A binder for this site has to handle oily and charged surfaces side by side. The target, a bacterial four helix bundle protein, presents isoleucines and phenylalanines that favor burial, next to lysines and a glutamate that need water or a polar partner. The binder is a nanobody, which meets this mixture with its CDR loops. Nothing here was measured: all structures and binding effects are computational predictions.

Target sequence: MKSESVKELESKRERNKGYHKLILWQKAREFLKLVYKYSEKFPKSEEYVLKSQLRRAAISVVFNIVEGYRRSTTKEFIRFLNISGASLTEVEACIEIATDLGYFTLADYRLLEERRVEIEIILFFFEKSLRKKL

Starting nanobody: EVQLVESGGGVVQPGGSLRLSCAASGFTLRLKVLYWYRQAAGIERELIASIFFTGTTTYVDSVKGRFTISRDNSENTMYLQMNSLRAEDTGLYYCAAGGILIIDPDRDYWGQGTLVTVSS

Predicted starting complex, target first:
């Protein structure tokens, strides 16, 4: 009978999802959905090139927020957030290229860029807040 | 003294419109996430609309296309324009203001609520 130990493990797993309270995570997750939606417009020739690259960069933004949240030190958390920031820069390049090649309209570009910049601003304030704890 | 004060609630017929206001005093709405919640009788308070400090808005499906949240930082006030009102929109409407980093309703500023009644 393992019900007590299983209940303790399940409770610990639920607490480890505290990153859901971060507005940074919420915004990055919503942006990832937009990236997937809008990159469906890409021609099949881009399936494993620009489409793949854009989606991987957007996933990396979210992944590094979650990974950093679980690190034991604030310094390590900040290091992972810097990786998320670099991934946002990669996203910027991908959506500019997609627009230059005619896959995104100017309206598509403006929407995606506005959301990307919003996340950059949140990252800036979040890192500033974390550095006060060092 | 820090507070949020809602106004604009009342009784309207189905299909009518109302504009709710939420004025802040003692603190600035500028770098805040602003929210509207509603609470029908016997039901938990539900988030229905939000506006980020950047102007980005989010709505629940039941109000999308009918309600518009907005903010005027110069007047330290936010608004909820409610069009095409339905009976199920009846309830107590609350405004709230929170930080931009962490979702923590216990640390948010809350209004007292304004009653909206939609009836024939």
């Amino acid at each position: 009978m393992k019900s007590e130990s299983v209940k303790e493990l399940e409770s610990k797993r639920e607490r480890n999802k505290g990153y859901h309270k971060l507005i940074l995570w919420q915004k990055a997750r919503e942006f990832l959905k937009l990236v997937y939606k809008y990159s469906e417009k890409f021609p099949k020739s881009e399936e494993y090139v620009l489409k793949s690259q854009l989606r991987r960069a957007a996933i990396s933004v979210v992944f590094n927020i979650v990974e950093g949240y679980r690190r034991s030190t604030t310094k390590e958390f900040i290091r992972f957030l810097n990786i998320s920031g670099a991934s946002l820069t990669e996203v910027e390049a991908c959506i500019e290229i997609a627009t230059d090649l005619g896959y995104f309209t100017l309206a598509d570009y403006r929407l995606l860029e506005e959301r990307r910049v919003e996340i950059e601003i949140i990252l800036f304030f979040f890192e500033k807040s974390l550095r006060k704890k060092l | 003294e820090v507070q949020l004060v809602e106004s604009g609630g009342g009784v309207v017929q189905p299909g009518g419109s109302l504009r709710l206001s939420c004025a802040a005093s003692g603190f600035t709405l500028r770098l805040k996430v602003l929210y509207w919640y509603r609470q029908a009788a016997g039901i938990e308070r539900e988030l229905i609309a939000s506006i980020f400090f950047t102007g980005t808005t989010t709505y629940v499906d039941s109000v999308k296309g009918r309600f518009t949240i907005s903010r005027d930082n110069s007047e330290n006030t936010m608004y909820l324009q409610m069009n095409s009102l339905r009976a199920e929109d009846t309830g107590l409407y609350y405004c709230a203001a929170g930080g931009i980093l962490i979702i923590d309703p216990d640390r948010d500023y809350w209004g007292q609520g304004t009653l909206v009644t939609v009836s024939s």

Residues are numbered sequentially along each chain, not by an antibody scheme. In the starting nanobody's CDR2, Phe52 lies against target Ile23, Lys27, Glu118 and Ile122, Phe53 meets target Ile121, and Thr54 and Thr56 hydrogen-bond to target Glu118. In CDR3, Ile100 rests on target Phe125, and Leu101 on target Phe125 and Phe126. The backbones of binder Leu101 and Ile103 hydrogen-bond to those of target Ile23 and Lys21, respectively. Every swap is made in the binder, on the best design so far.

## Design 1: positions 52, 101 and 103

Think of Phe52Asn, Leu101Ile and Ile103Leu together as a large downgrade to predicted binding. No reliable bound structure emerges, so only the old contacts offer clues. Asparagine takes away the ring that lies on target Ile23 and Ile122, while the other swaps move side-chain branches where the two backbones pair. Any of these could be costly, and the starting design stays.

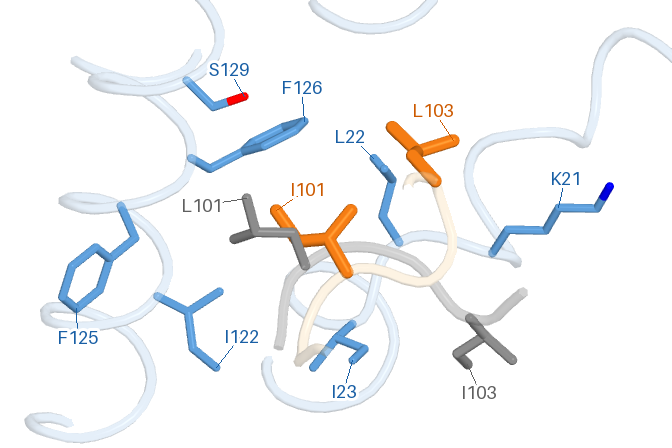
Leu101Ile and Ile103Leu are overlaid on the earlier pose, with old side chains gray, new ones orange, and target residues including Lys21, Ile23, Phe125 and Phe126 blue. The close-ups each come from a single predicted structure, whose polar contacts are dashed; only those that persist from model to model count as bonds in the text.

## Design 2: position 33

As a result of Val33Ser, predicted affinity is neither gained nor lost. Valine and serine both only graze target Ile23 from CDR1, which may be why a polar group is tolerated here. Binder Phe53 picks up a contact with target Phe125 without evident benefit, and the swap is not kept.

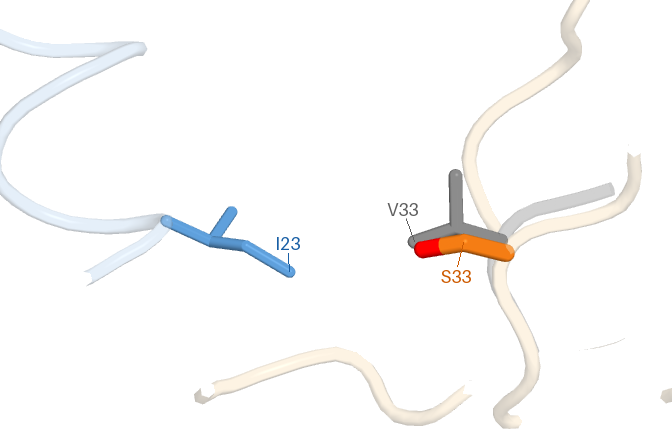
Val33Ser is shown beside target Ile23.

## Design 3: positions 52, 100 and 103

When Phe52Tyr, Ile100Val and Ile103Leu are introduced into the starting design, predicted binding is greatly weakened. The swaps look mild: a hydroxyl on the ring at target Ile23 and Lys27, a shorter side chain at target Phe125, and a shifted branch at target Lys21 and Gln26. Yet the nanobody can no longer be placed with confidence, so they are dropped. Chemically similar residues need not be interchangeable.

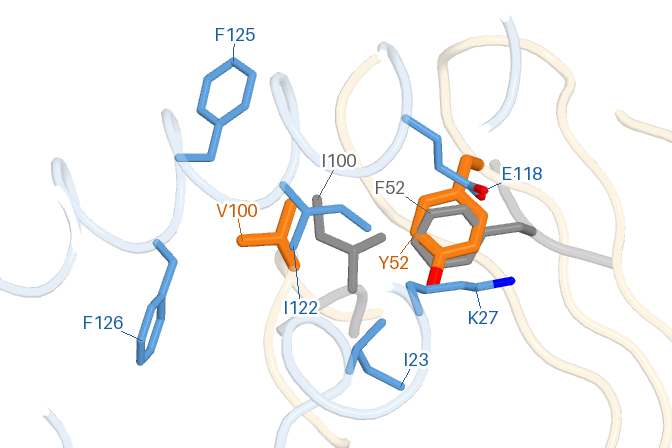
Phe52Tyr and Ile100Val appear with target Ile23, Lys27, Glu118, Ile122, Phe125 and Phe126.

## Design 4: positions 56, 100 and 101

Think of Thr56Ser, Ile100Pro and Leu101Phe as an upgrade to predicted binding. Binder Ser56 keeps the hydrogen bond to target Glu118 and adds one to target Lys27, as suits a hydroxyl that can both donate and accept. Binder Phe101 retains the backbone bond and the contacts with target Phe125 and Phe126, and also reaches target Ser129. Binder Pro100 gives up isoleucine's contact with target Phe125 and only brushes target Ile23.

The nanobody also shifts: its Phe52 leaves target Glu118 and Ile122, and its Phe53 moves from target Ile121 to Ile122. Aromatic packing and the added hydrogen bond are plausible gains, but their effects cannot be separated. All three swaps carry forward.

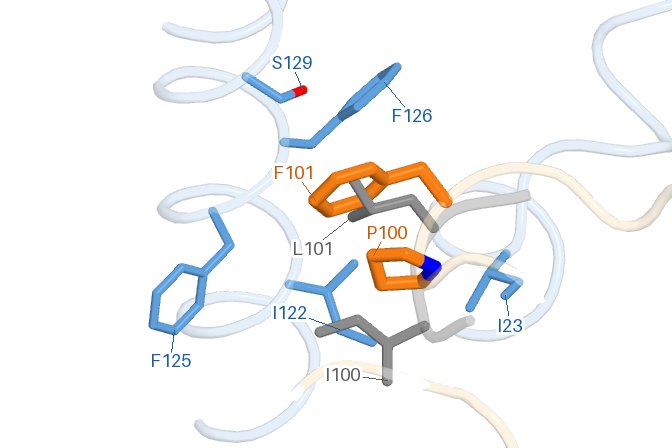
Leu101Phe and Ile100Pro are shown with target Ile23, Ile122, Phe125, Phe126 and Ser129.

## Design 5: positions 31, 33 and 100

As a result of Leu31Gly, Val33Thr and Pro100Ile, much of the predicted affinity is lost. In design 4, binder Leu31 leans on target Phe125, while binder Val33 and Pro100 skim target Ile23. Removing the leucine or freeing the backbone from proline could matter, but the new complex is too uncertain to tell. None is kept.

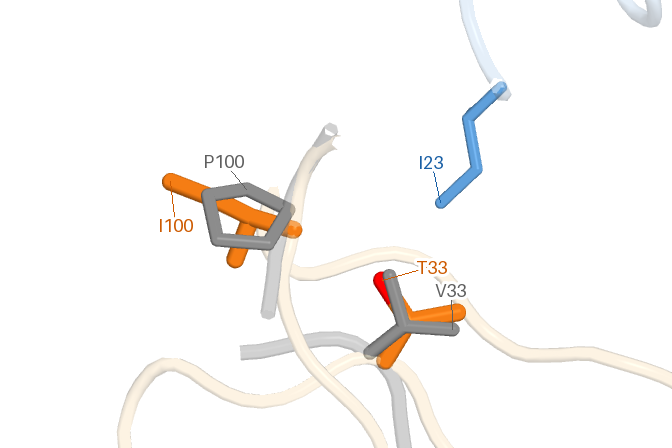
Val33Thr and Pro100Ile appear near target Ile23.

## Design 6: position 30

When Arg30Ser is introduced into the best design so far, modelled binding is essentially unchanged. Neither residue makes lasting contact with the target, so this CDR1 charge seems dispensable. Design 4 remains the base.

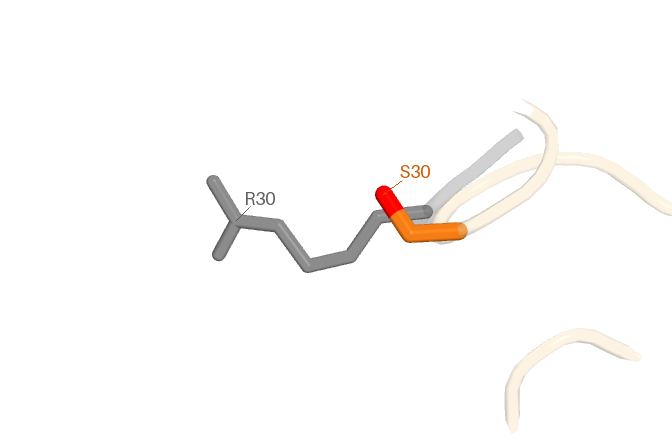
Arg30Ser is shown, with no target residue near enough to draw.

## Design 7: positions 52, 56 and 101

Think of Phe52Val, Ser56His and Phe101Met as a severe downgrade to expected binding. The binder loses the ring on target Ile23 and Lys27, the ring on target Phe125 and Phe126, and the hydroxyl linking target Lys27 and Glu118. Valine and methionine may cover these surfaces less well, though there is no dependable structure to confirm it. The set is discarded.

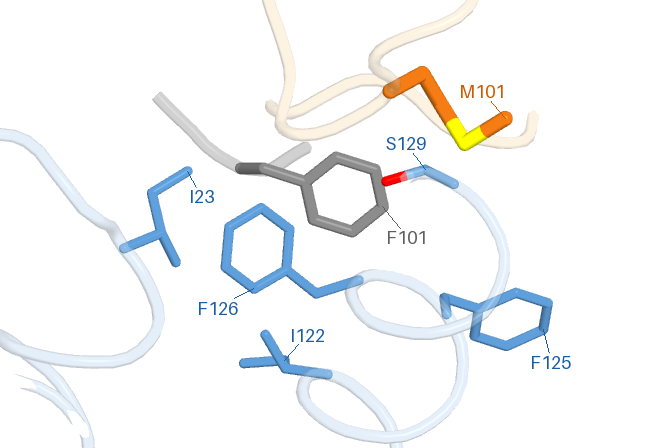
Phe101Met is overlaid on the earlier pose near target Ile23, Phe125, Phe126 and Ser129.

## Design 8: positions 52, 56 and 101

As a result of Phe52Trp, Ser56Asn and Phe101Leu, predicted affinity falls sharply. The binding mode is unresolved. Leucine at 101 already fits against target Phe125 and Phe126 in the starting design, which casts some suspicion on the larger ring by target Ile23 or the amide by target Glu118. Neither is tested alone, and design 4 stands.

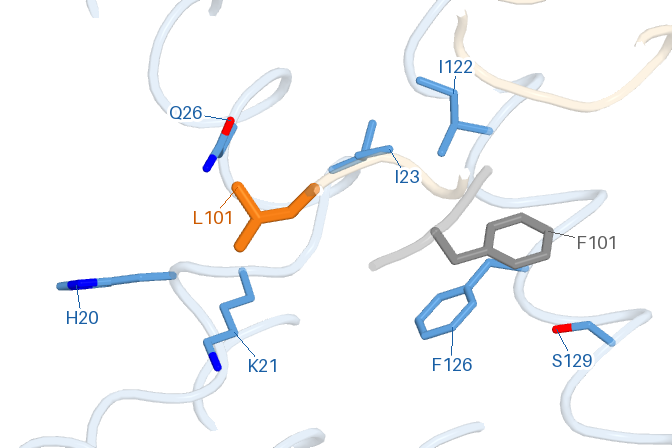
Phe101Leu is overlaid on the earlier pose near target Lys21, Ile23, Phe126 and Ser129.

## Design 9: positions 100, 101 and 102

When Pro100Asp, Phe101Trp and Ile102Leu are introduced, predicted binding is much weaker. Aspartate brings charge near the oily target Ile23, tryptophan needs more room at target Phe125 and Phe126, and leucine reshapes a residue that lightly touches target Lys21, Leu22 and Ile23. Without a trustworthy complex, these remain possible causes. The swaps are dropped.

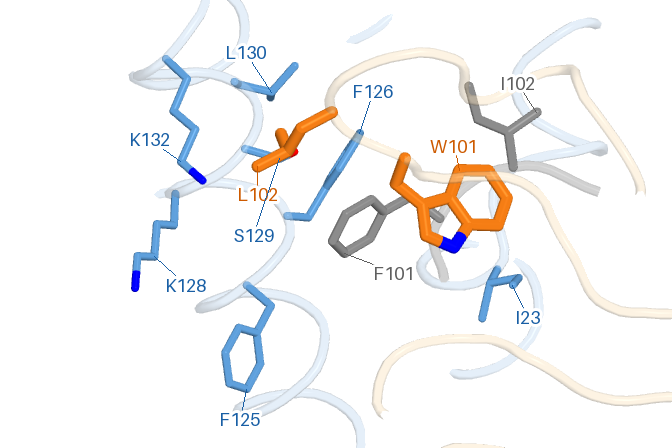
Phe101Trp and Ile102Leu are overlaid on the earlier pose near target Ile23, Phe125, Phe126 and Ser129.

## Design 10: position 56

Think of Ser56Trp as a downgrade to predicted binding. The indole settles against target Glu118 and Ile121, but serine's hydrogen bonds to target Lys27 and Glu118 disappear. The new packing apparently does not compensate for taking a polar partner from these charges, so serine stays.

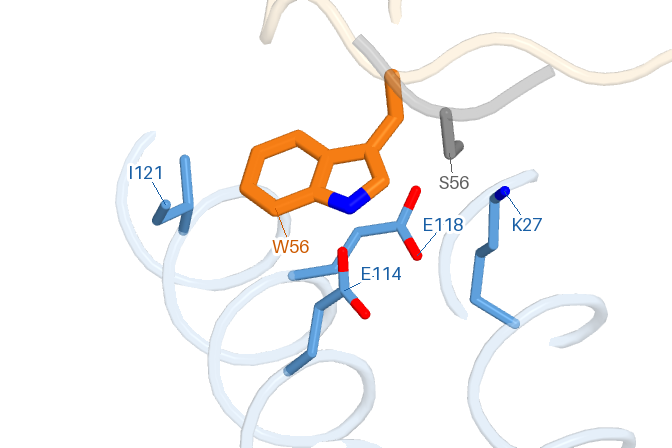
Ser56Trp is shown with target Lys27, Glu114, Glu118 and Ile121.

## Design 11: positions 33, 56 and 100

As a result of Val33Ser, Ser56His and Pro100Trp, computed affinity drops steeply. No convincing bound arrangement is found. Val33Ser is neutral in design 2, so likelier causes are the lost hydroxyl at target Lys27 and Glu118 or the bulk added near target Ile23. Design 4 is retained.

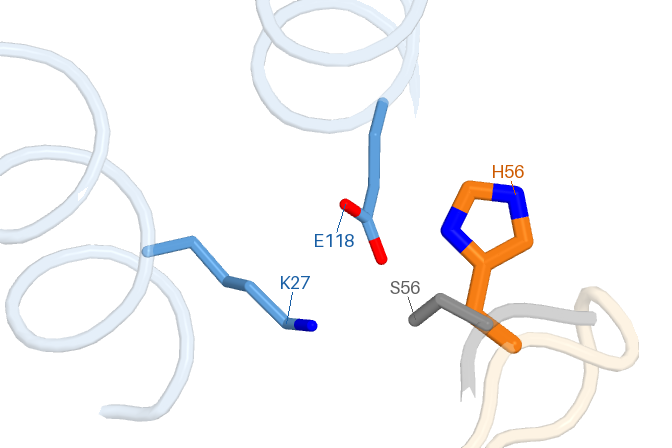
Ser56His appears with target Lys27 and Glu118.

## Design 12: positions 33, 58 and 99

When Val33Ser, Thr58Asp and Gly99Ser are introduced into the best design so far, predicted binding is improved. The contacts do not explain why: binder positions 33 and 99 only graze target Ile23 before and after, and position 58 has no stable partner on the target. Serine could restrain CDR3 more than glycine does, or aspartate could attract the target's positive charges from a distance, but both ideas are conjecture. All three swaps carry forward.

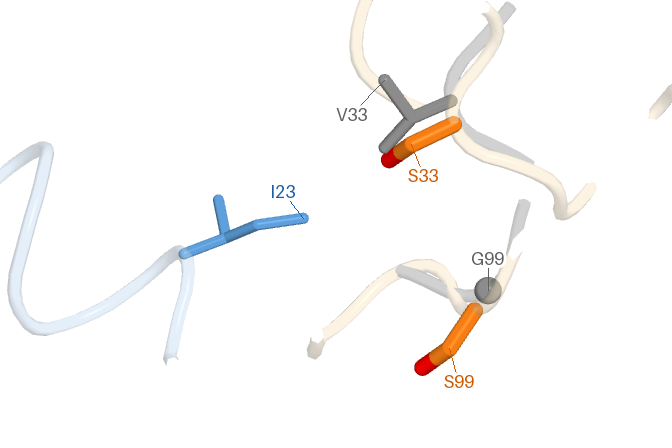
Gly99Ser and Val33Ser are shown near target Ile23.

## Design 13: position 32

Think of Lys32Arg as a neutral swap for predicted binding. The positive charge is preserved and neither side chain holds on to the target, so little would be expected to change. Design 12 remains the base.

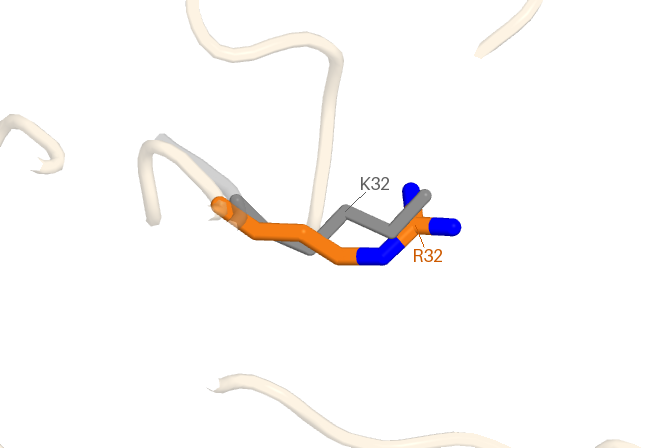
Lys32Arg is shown, with no target residue within drawing range.

## Design 14: position 56

As a result of Ser56His alone, a great deal of predicted affinity is lost. Histidine lies against target Arg115 and Glu118 but does not reproduce serine's hydrogen bonds to target Lys27 and Glu118. Being polar seems insufficient unless the polar atoms land in suitable places. The swap is rejected, and it may also account for some of the loss in designs 7 and 11.

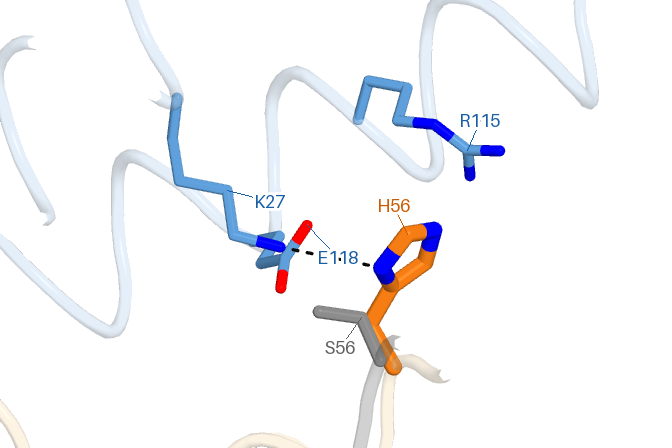
Ser56His is shown with target Lys27, Arg115 and Glu118.

## Design 15: position 31

When Leu31Gly is introduced into design 12, predicted binding is improved. Here neither leucine nor glycine has a persistent target contact. Elsewhere, binder Asp104 comes to rest against target Lys21, and binder Ile103 loses its packing with target Ile23, which suggests an indirect adjustment of the loops. Glycine is kept.

The same swap is part of design 5, where it has different companions and removes a leucine that touches target Phe125. A poor combination does not rule out each of its members.

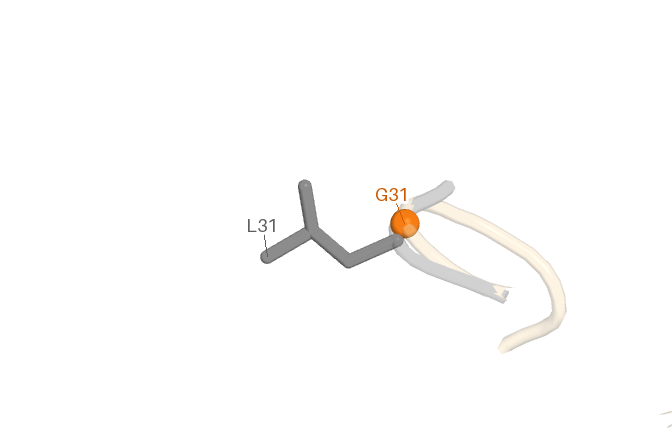
Leu31Gly is shown, with no target residue close enough to include.

## Design 16: position 56

Think of Ser56Arg as a downgrade to modelled binding. In place of serine's hydrogen bonds, arginine forms salt bridges with target Glu114 and Glu118, but it also brings its positive charge close to target Lys27 and Arg115. Repulsion and the lost link to target Lys27 probably outweigh the attraction. Design 15 stands.

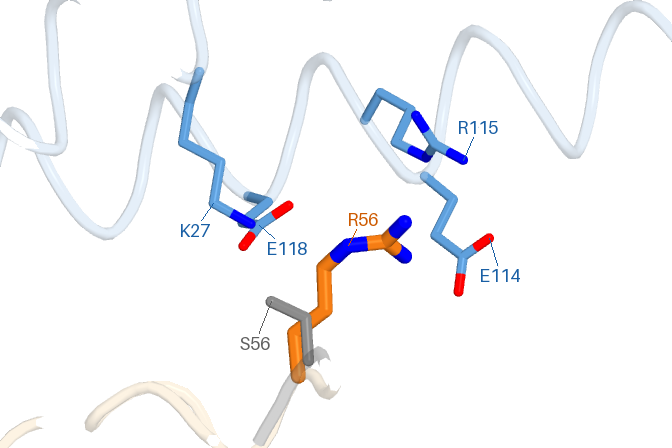
Ser56Arg appears among target Lys27, Glu114, Arg115 and Glu118.

## Design 17: positions 54, 56 and 101

As a result of Thr54His, Ser56Tyr and Phe101Leu, predicted affinity is greatly reduced. Rings replace the small side chains that hydrogen-bond to target Glu118, while the ring on target Phe125 and Phe126 is removed. Crowding around the glutamate is a reasonable guess, although the complex cannot be modelled reliably. None of the swaps is kept.

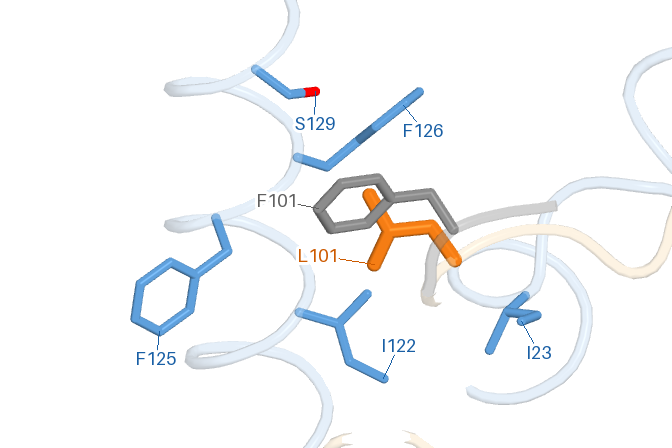
Phe101Leu is overlaid on the earlier pose near target Ile23, Ile122, Phe125, Phe126 and Ser129.

## What this target wants

Design 15 is the best overall, with a confidently modelled interface and far better predicted binding than the start. It carries Leu31Gly, Val33Ser, Thr56Ser, Thr58Asp, Gly99Ser, Ile100Pro and Leu101Phe.

Final nanobody: EVQLVESGGGVVQPGGSLRLSCAASGFTLRGKSLYWYRQAAGIERELIASIFFTGSTDYVDSVKGRFTISRDNSENTMYLQMNSLRAEDTGLYYCAAGSPFIIDPDRDYWGQGTLVTVSS

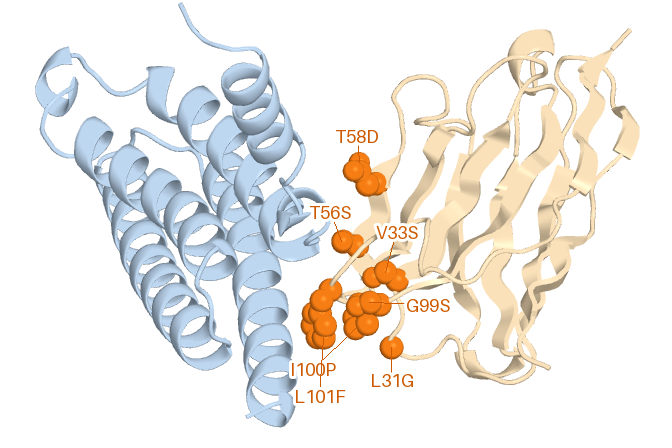
The whole final complex is shown with the target pale blue, the binder pale orange, and side chains that differ from the start as orange spheres.

The predictions favor a binder with phenylalanines on the oily surfaces: Phe52 on target Ile23 and Lys27, Phe53 on target Ile122 and Phe125, and Phe101 on target Phe125, Phe126 and Ser129. None is tested alone, so this preference rests on contacts and combined swaps. Binder Phe101 and Ile103 also pair with the target backbone, while binder Ile102 and Asp104 lie against target Lys21, the aspartate forming a salt bridge.

At the charged patch, the predictions favor small hydroxyl side chains, with binder Thr54 bonding to target Glu118 and binder Ser56 linking that glutamate to target Lys27. Away from the main contacts, they favor glycine at binder position 31 and, as a group, Ser33, Asp58 and Ser99. They argue against changing several contact residues at once in most combinations tried, including all that replace binder Phe52, and most directly against a large side chain at position 56, even one that offers new packing or salt bridges.